Student: How can an antibody grip a largely helical surface where exposed tyrosines sit among charged side chains? The target is a STAS domain-containing protein from Sporomusaceae, possibly just one domain of it.

Target sequence: MSIWVKADSQQVYINISGDVFTEHIELLQSSLLEHLYYGYRRIVLNMNDVRNFDHNGLAMLRFVRERFAKYGGVIILEDAKGHVGEF

Starting antibody Fv: VH: QVQLQQSGPGLVKPSQTLSLTCAISGDSVSNRSSIWNWIRQSPSRGLEWLGRIFYFSKWNNDYALSVKSRITINPDTSKNQFSLQLNSVTPEDTAVYYCARDSFSGDLYASIWGQGTLVTVSS VL: DIQMTQSPSSLSASVGDRVTITCRASQTISAGLAWYQQKPGKAPKLLIYAADDLASGVPSRFSGSGSGTDFTLTISSLQPEDFATYYCQQDSSRPTFGQGTKVEIK

This is the structural model for those sequences.
Amino acid sequence: MSIWVKADSQQVYINISGDVFTEHIELLQSSLLEHLYYGYRRIVLNMNDVRNFDHNGLAMLRFVRERFAKYGGVIILEDAKGHVGEF
Amino acid sequence: QVQLQQSGPGLVKPSQTLSLTCAISGDSVSNRSSIWNWIRQSPSRGLEWLGRIFYFSKWNNDYALSVKSRITINPDTSKNQFSLQLNSVTPEDTAVYYCARDSFSGDLYASIWGQGTLVTVSS
Amino acid sequence: DIQMTQSPSSLSASVGDRVTITCRASQTISAGLAWYQQKPGKAPKLLIYAADDLASGVPSRFSGSGSGTDFTLTISSLQPEDFATYYCQQDSSRPTFGQGTKVEIK
Repeated sequence: MSIWVKADSQQVYINISGDVFTEHIELLQSSLLEHLYYGYRRIVLNMNDVRNFDHNGLAMLRFVRERFAKYGGVIILEDAKGHVGEF
Repeated sequence: QVQLQQSGPGLVKPSQTLSLTCAISGDSVSNRSSIWNWIRQSPSRGLEWLGRIFYFSKWNNDYALSVKSRITINPDTSKNQFSLQLNSVTPEDTAVYYCARDSFSGDLYASIWGQGTLVTVSS
Repeated sequence: DIQMTQSPSSLSASVGDRVTITCRASQTISAGLAWYQQKPGKAPKLLIYAADDLASGVPSRFSGSGSGTDFTLTISSLQPEDFATYYCQQDSSRPTFGQGTKVEIK
């Protein structure tokens, strides 16, 4: 799993690639939540280059979305391969 | 235990620069899980957040719009401190100034403040 | 900037009373709200974050609720050490604080 981060004054753009297995989920969760606590409220998460996405990864994304929503934030998925169906 | 110890002059003349330092023990100023803030409190404005810095890949800052043209917050990694500089002060800048550490670990959040420093801006 | 308005500005209460303090935002902020306690000569202390999450070491008699524009701090049974000034703070944008609510002994 590789993570690339680009931020501007409005939002954070995150690209993840490769295989996202159970051992990667804690790192990805921490990376996403750090942006919330730094004060960012909008994340565009690009998953188009992900090959495999674990079911535990979906549960993690829903948890992080709930934490963002508490602060008035959003997570927007770019998921052309449909790893995450309904979000 | 994380502790914050503030230092700096308590009296500053109008038009000069207000400078304060916050020394950190029990944490590193470059800890990516910590965010370093300055806040002030006065009878006329109440509590007013001034700005923050944090280390994530590089040093990042965010300043309140009301002071953005006059404020600088800097880390000093060698002394494990961070500082406030507020330029061109007026009596309206008279306040108790606080440094504060906001921290996170997973979904847990904490906020620890320094003891406060009264800074009077007067001729 | 988002203005935070607390109500009441002050109140008098007895030990054992249930105390309710409200905070209203000038626009919707969801639940990105914290509550602080401040005693004279001391720095503010975090009680509640994210509207309803209790900070570490804070007694369970403190609770928070609300979302959007209306938020509440509740002290279920007031103790002698709870006489202080309480502030709300939003961090849905650049942080701003309410003007404070002073809780005094009756």

Tutor: It has to cover the rings while leaving the charges paired or in water. Every structure and outcome here is computed, and none rests on a binding measurement. H: and L: mark the antibody's heavy and light chains, each numbered sequentially, and target residues have no prefix.

Student: What does H:Phe104Asp/L:Asp53Thr do? In CDR-H3, H:Phe104 lies against Tyr37, while L:Asp53 in CDR-L2 forms salt bridges with Arg67 and Lys70.

Tutor: The variant comes out behind the start in the prediction, with no reliable placement on the target. Losing either ring packing or charge pairing could explain that.

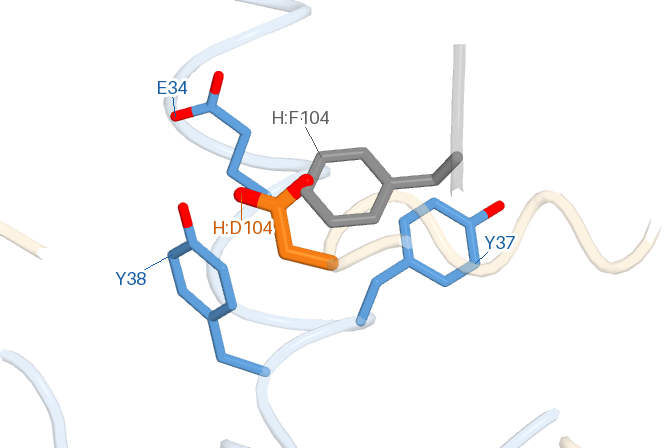
H:Phe104Asp is overlaid on the earlier pose near Glu34, Tyr37 and Tyr38, with the old side chain gray, the new one orange and target residues blue. Each close-up shows one of several predicted models, with close polar atoms joined by dashes; the description keeps to bonds found in a majority of the models.

Student: And H:Ser33Phe, in CDR-H1? The serine has no lasting contact with the target.

Tutor: It is less likely to bind, by the model, and its pose is uncertain. The contacts offer no explanation.

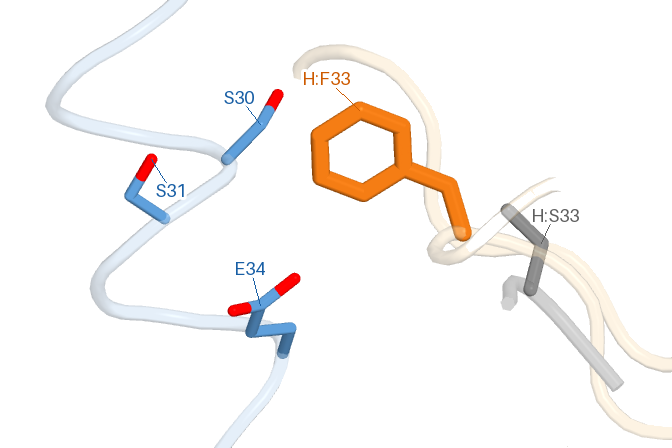
H:Ser33Phe is shown with the target's Ser30, Ser31 and Glu34.

Student: Consider L:Ala31Trp/L:Ser92Ala. In CDR-L1, L:Ala31 rests on Lys70, and their backbones share a hydrogen bond. L:Ser92 in CDR-L3 grazes Arg41 and Tyr71.

Tutor: This pair falls behind in the prediction and finds no settled pose. Tryptophan may be too large where the backbones meet, though its effect cannot be separated from the other change.

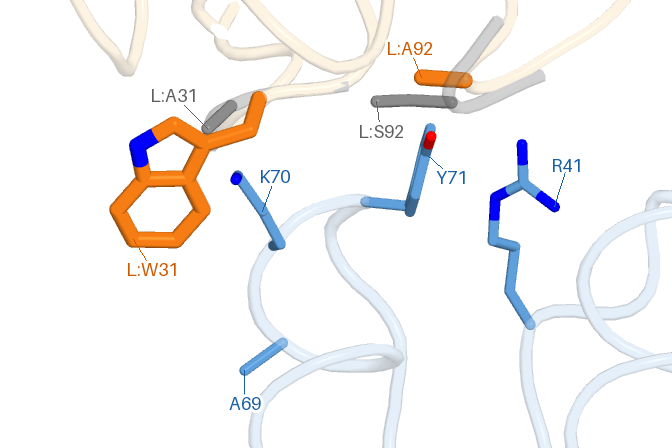
L:Ala31Trp/L:Ser92Ala appears with Arg41, Ala69, Lys70 and Tyr71.

Student: What if H:Phe104Glu alone replaces the ring lying on Tyr37?

Tutor: The model makes binding less likely and gives no dependable pose. A carboxylate is probably a poor substitute for a broad nonpolar face against tyrosine.

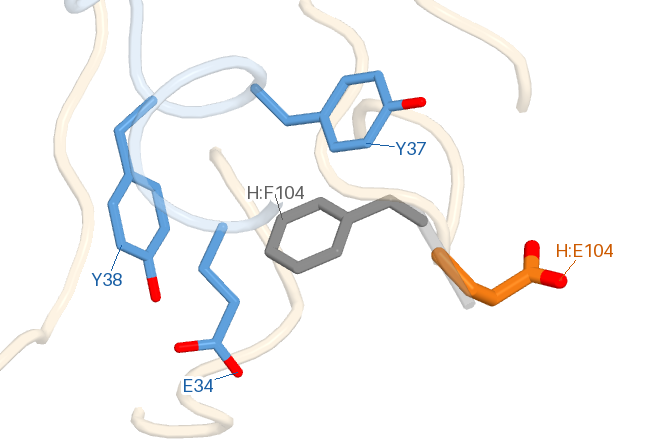
H:Phe104Glu is overlaid on the earlier pose beside Glu34, Tyr37 and Tyr38.

Student: How about H:Tyr109Phe/L:Asp52Ile? H:Tyr109 in CDR-H3 also touches Tyr37, and L:Asp52 in CDR-L2 pairs with Lys70.

Tutor: That comes out behind in the prediction, with its contacts unresolved. Isoleucine cannot keep the salt bridge, a plausible cost, but the missing tyrosine hydroxyl may matter too.

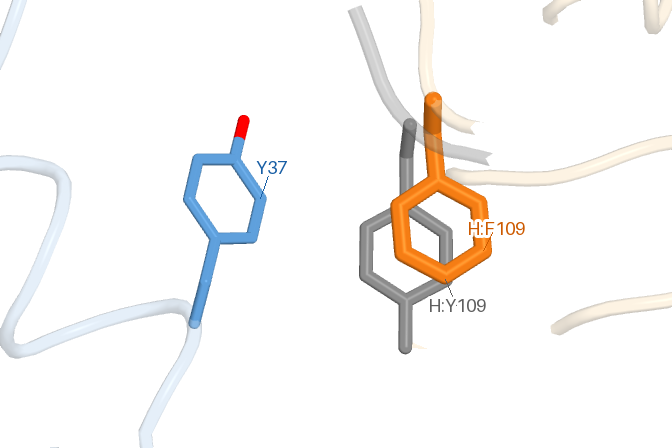
H:Tyr109Phe is laid onto the earlier pose next to Tyr37.

Student: Take H:Phe54Val/L:Ile29Pro. H:Phe54 in CDR-H2 sits against Tyr38, and L:Ile29 in CDR-L1 brushes Lys70.

Tutor: Binding is less likely, by the model, and no clear pose emerges. Valine may fall short of Tyr38, or proline may distort CDR-L1.

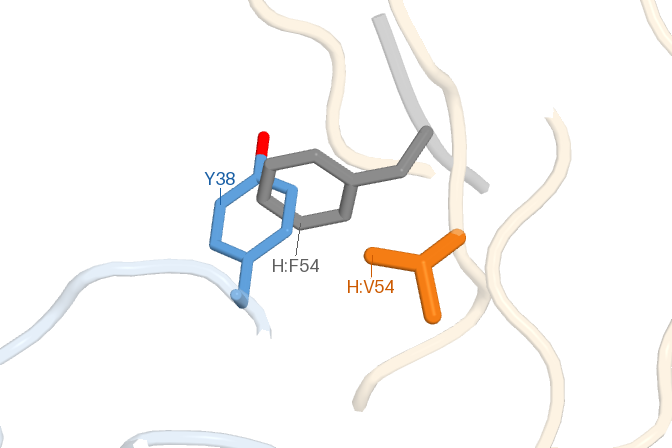
H:Phe54Val is shown with Tyr38.

Student: And H:Phe54Tyr, which adds a hydroxyl to that ring on Tyr38?

Tutor: It also lands behind in the prediction, without a trustworthy pose. Perhaps the hydroxyl would have to shed water without finding a partner.

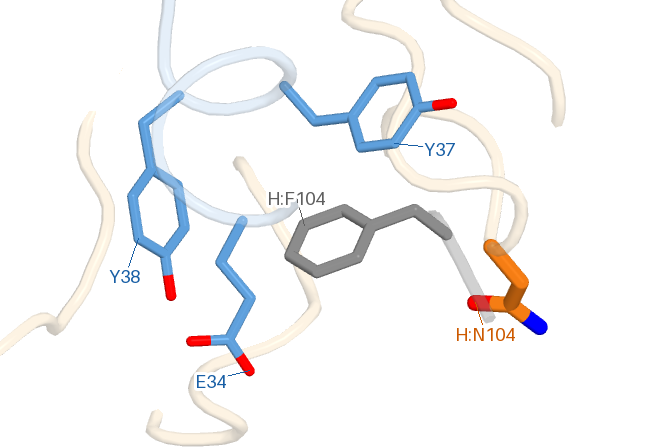
H:Phe104Asn is overlaid on the earlier pose beside Glu34, Tyr37 and Tyr38.



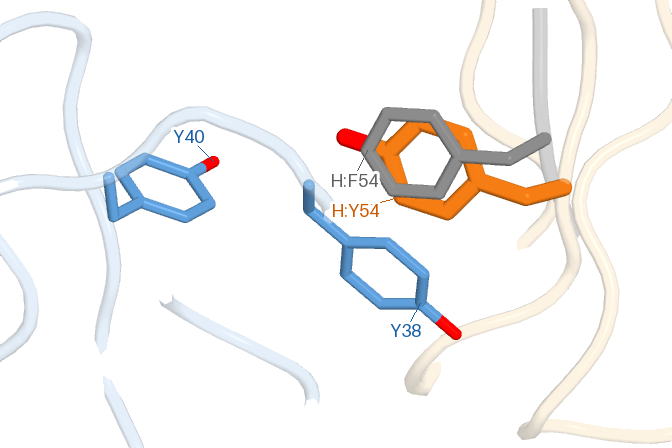
H:Phe54Tyr appears with Tyr38 and Tyr40.

Student: Between those two variants in order comes H:Phe104Asn, which puts a neutral amide in place of the ring on Tyr37. How does it fare?

Tutor: It is less likely to bind, by the model, and cannot be placed reliably. Since asparagine is uncharged, losing the ring seems to be the common problem at this position.

Student: What about H:Arg52Leu/H:Asp107Val? H:Arg52 in CDR-H2 skims Tyr38 and Gly39, and H:Asp107 in CDR-H3 lies against Phe63.

Tutor: The prediction puts it behind and leaves the pose in doubt, so the start remains the working design. Both changes swap a charge for hydrocarbon, but the contacts do not reveal which is costly.

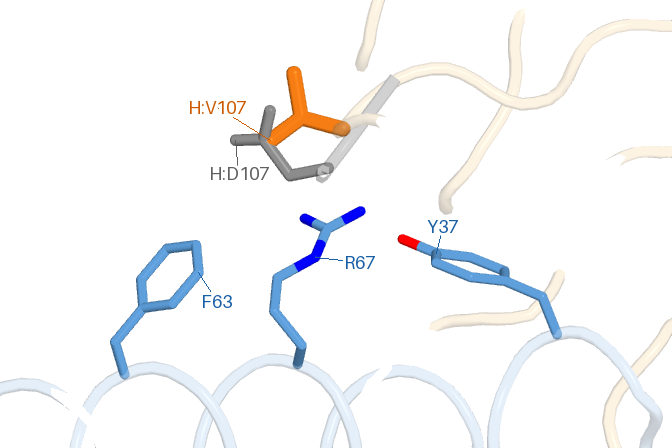
H:Asp107Val is laid onto the earlier pose with Tyr37, Phe63 and Arg67.

Student: In CDR-L1, L:Gly32 makes a backbone hydrogen bond with the backbone of Lys70. What does L:Gly32Ala do?

Tutor: It comes out ahead in the prediction and becomes the working design. The bond persists, and alanine now touches Tyr71. Elsewhere, H:Phe56 reaches Val5, L:Ser30 hydrogen-bonds to the Gly72 backbone, and L:Ala50 gains a backbone hydrogen bond with Lys70. The methyl probably fills a small gap and steadies the loop.

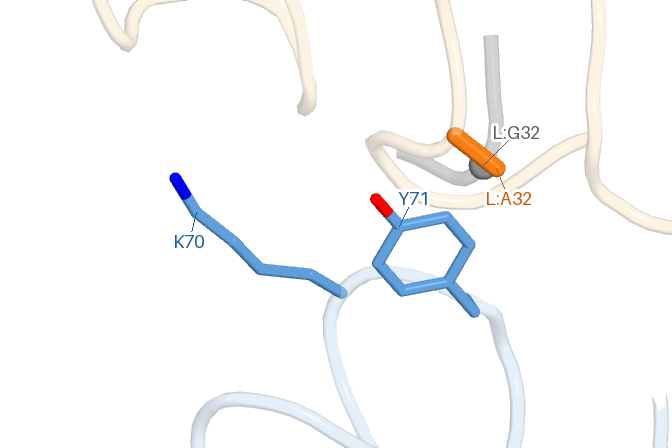
L:Gly32Ala is shown with Lys70 and Tyr71.

Student: And L:Asp53Glu, lengthening the acid that pairs with Arg67 and Lys70?

Tutor: It is about level in the prediction, so aspartate stays. Glutamate makes the same salt bridges, suggesting that these flexible partners accommodate either length.

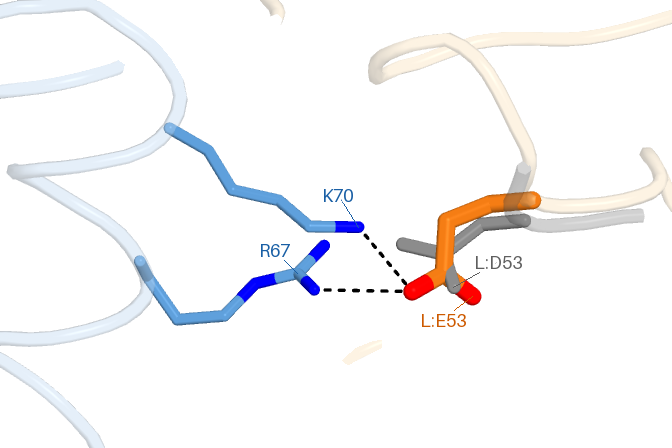
L:Asp53Glu appears with Arg67 and Lys70.

Student: How does H:Gly106Ala/L:Ala32Arg fare? H:Gly106 in CDR-H3 lightly contacts Gln29, Leu33 and Tyr37, while L:Ala32 bonds to Lys70 and touches Tyr71.

Tutor: It is far less likely to bind, by the model, and has no convincing pose. Arginine may crowd the backbone contact and repel Lys70, although the heavy-chain change could contribute.

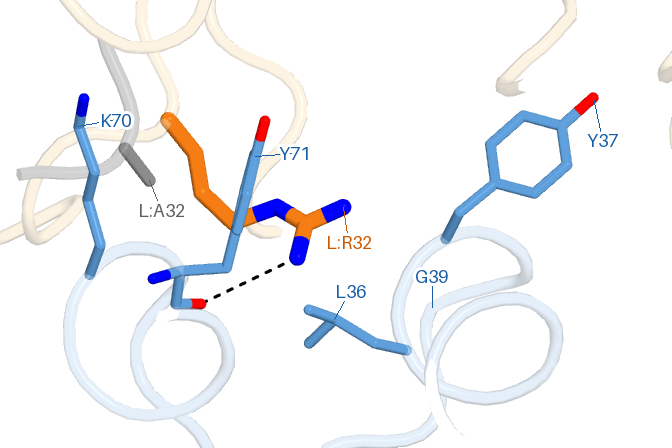
L:Ala32Arg is shown among Leu36, Tyr37, Gly39, Lys70 and Tyr71.

Student: What of L:Asp52His, at the salt bridge with Lys70?

Tutor: It trails the working design in the prediction, with no firm placement. Histidine is mostly neutral, so the lost charge pairing is the likely cause.

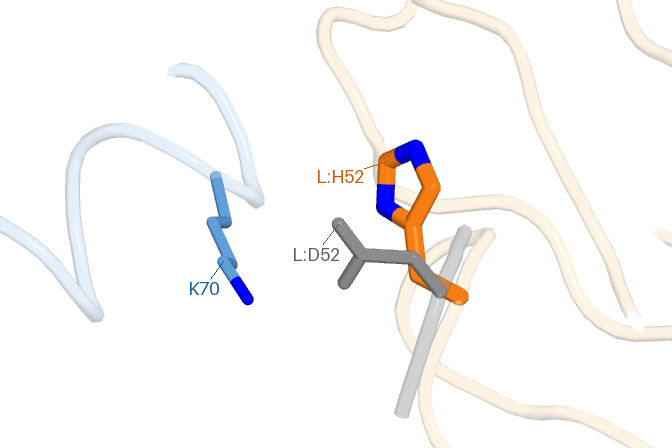
L:Asp52His appears beside Lys70.

Student: Consider H:Gly106Pro/L:Ser30Phe. The glycine has only those glancing contacts, and L:Ser30 in CDR-L1 hydrogen-bonds to the Gly72 backbone.

Tutor: This variant is more likely to bind, by the model, and both changes carry forward. L:Phe30 lies against Tyr71 and Gly72, H:Pro106 has no consistent contact, and H:Asp107 leaves Phe63. The ring packing may outweigh the lost hydrogen bond, or proline may stiffen CDR-H3; neither change can be credited alone.

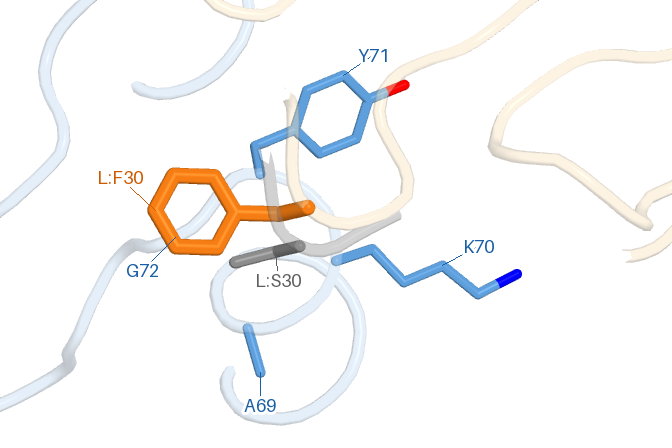
L:Ser30Phe is shown with Ala69, Lys70, Tyr71 and Gly72.

Student: And L:Ala50Met, in CDR-L2? The alanine touches Lys70 and has a backbone hydrogen bond with it.

Tutor: It moves ahead in the prediction and joins the working design. Methionine keeps the bond and contacts Tyr37, Arg67, Lys70 and Tyr71. L:Asp91 gains a hydrogen bond to Tyr71 but loses its backbone bond with Arg41, while H:Ile35 leaves Tyr38 and H:Phe56 leaves Val5. The flexible nonpolar chain probably compensates by filling space between the rings and the stems of the basic residues.

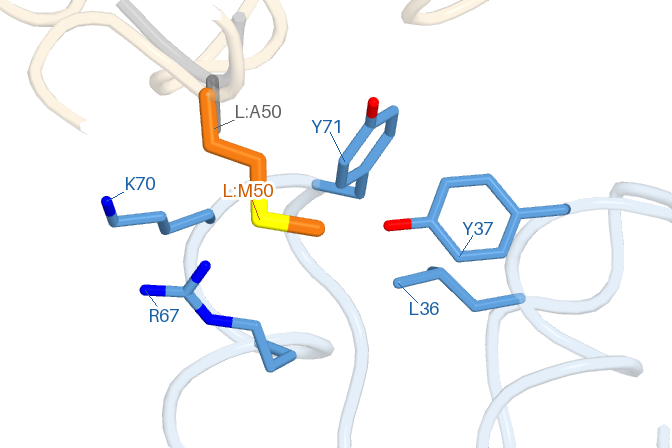
L:Ala50Met appears among Leu36, Tyr37, Arg67, Lys70 and Tyr71.

Student: What does L:Ala32Val do, where alanine bonds to the Lys70 backbone and rests on Tyr71?

Tutor: It comes out far behind in the prediction, with no credible pose, so alanine stays. The space apparently fits a methyl but not a branched side chain.

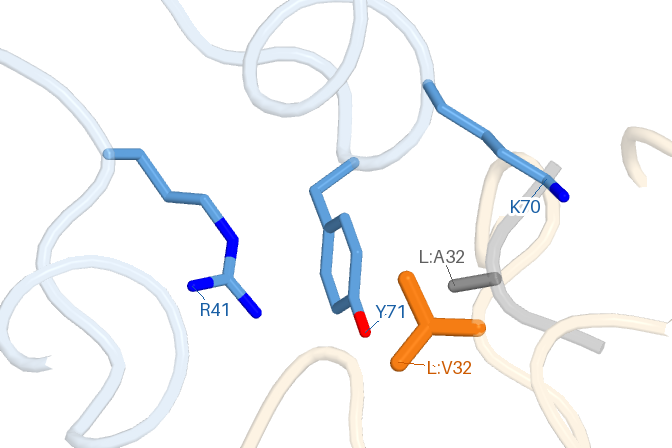
L:Ala32Val is shown with Arg41, Lys70 and Tyr71.

Student: Which design is best overall?

Tutor: The one carrying H:Gly106Pro/L:Ser30Phe/L:Gly32Ala/L:Ala50Met. It comes out far ahead of the start in the prediction, with moderate confidence in its interface.

Its sequence: VH: QVQLQQSGPGLVKPSQTLSLTCAISGDSVSNRSSIWNWIRQSPSRGLEWLGRIFYFSKWNNDYALSVKSRITINPDTSKNQFSLQLNSVTPEDTAVYYCARDSFSPDLYASIWGQGTLVTVSS VL: DIQMTQSPSSLSASVGDRVTITCRASQTIFAALAWYQQKPGKAPKLLIYMADDLASGVPSRFSGSGSGTDFTLTISSLQPEDFATYYCQQDSSRPTFGQGTKVEIK

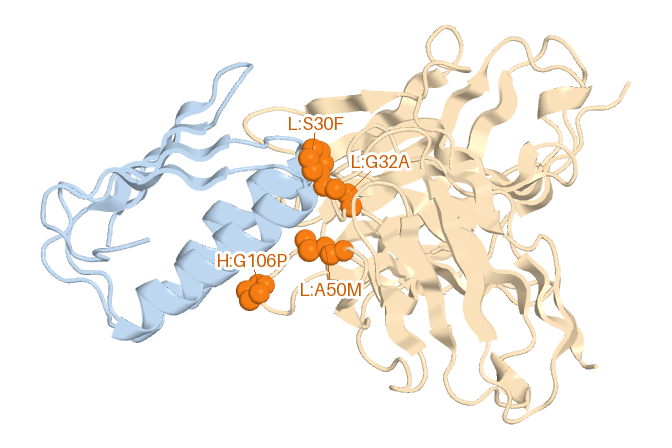
The whole complex has the target in pale blue, the binder in pale orange and the changed side chains as orange spheres.

Student: So what does this target want from a binder?

Tutor: The predictions favor aromatic cover for Tyr37 and Tyr38, supplied by H:Phe54, H:Phe104 and H:Tyr109, with H:Ile35 and H:Phe56 alongside. Around Lys70 and Tyr71, they favor small residues making backbone hydrogen bonds, L:Ala31 and L:Ala32, with longer nonpolar reach from L:Met50. L:Phe30 is favored in combination with H:Pro106, which touches the target's Ser30 in the final model. Charges stay paired: H:Arg32 with Glu34, L:Asp52 with Lys70, and either acid at L:53 with Arg67 and Lys70.

They disfavor polar replacements for H:Phe104, a hydroxyl on H:Phe54, phenylalanine at H:33 and loss of the acid at L:52. The largest predicted setbacks come in variants that exceed alanine's size at L:32.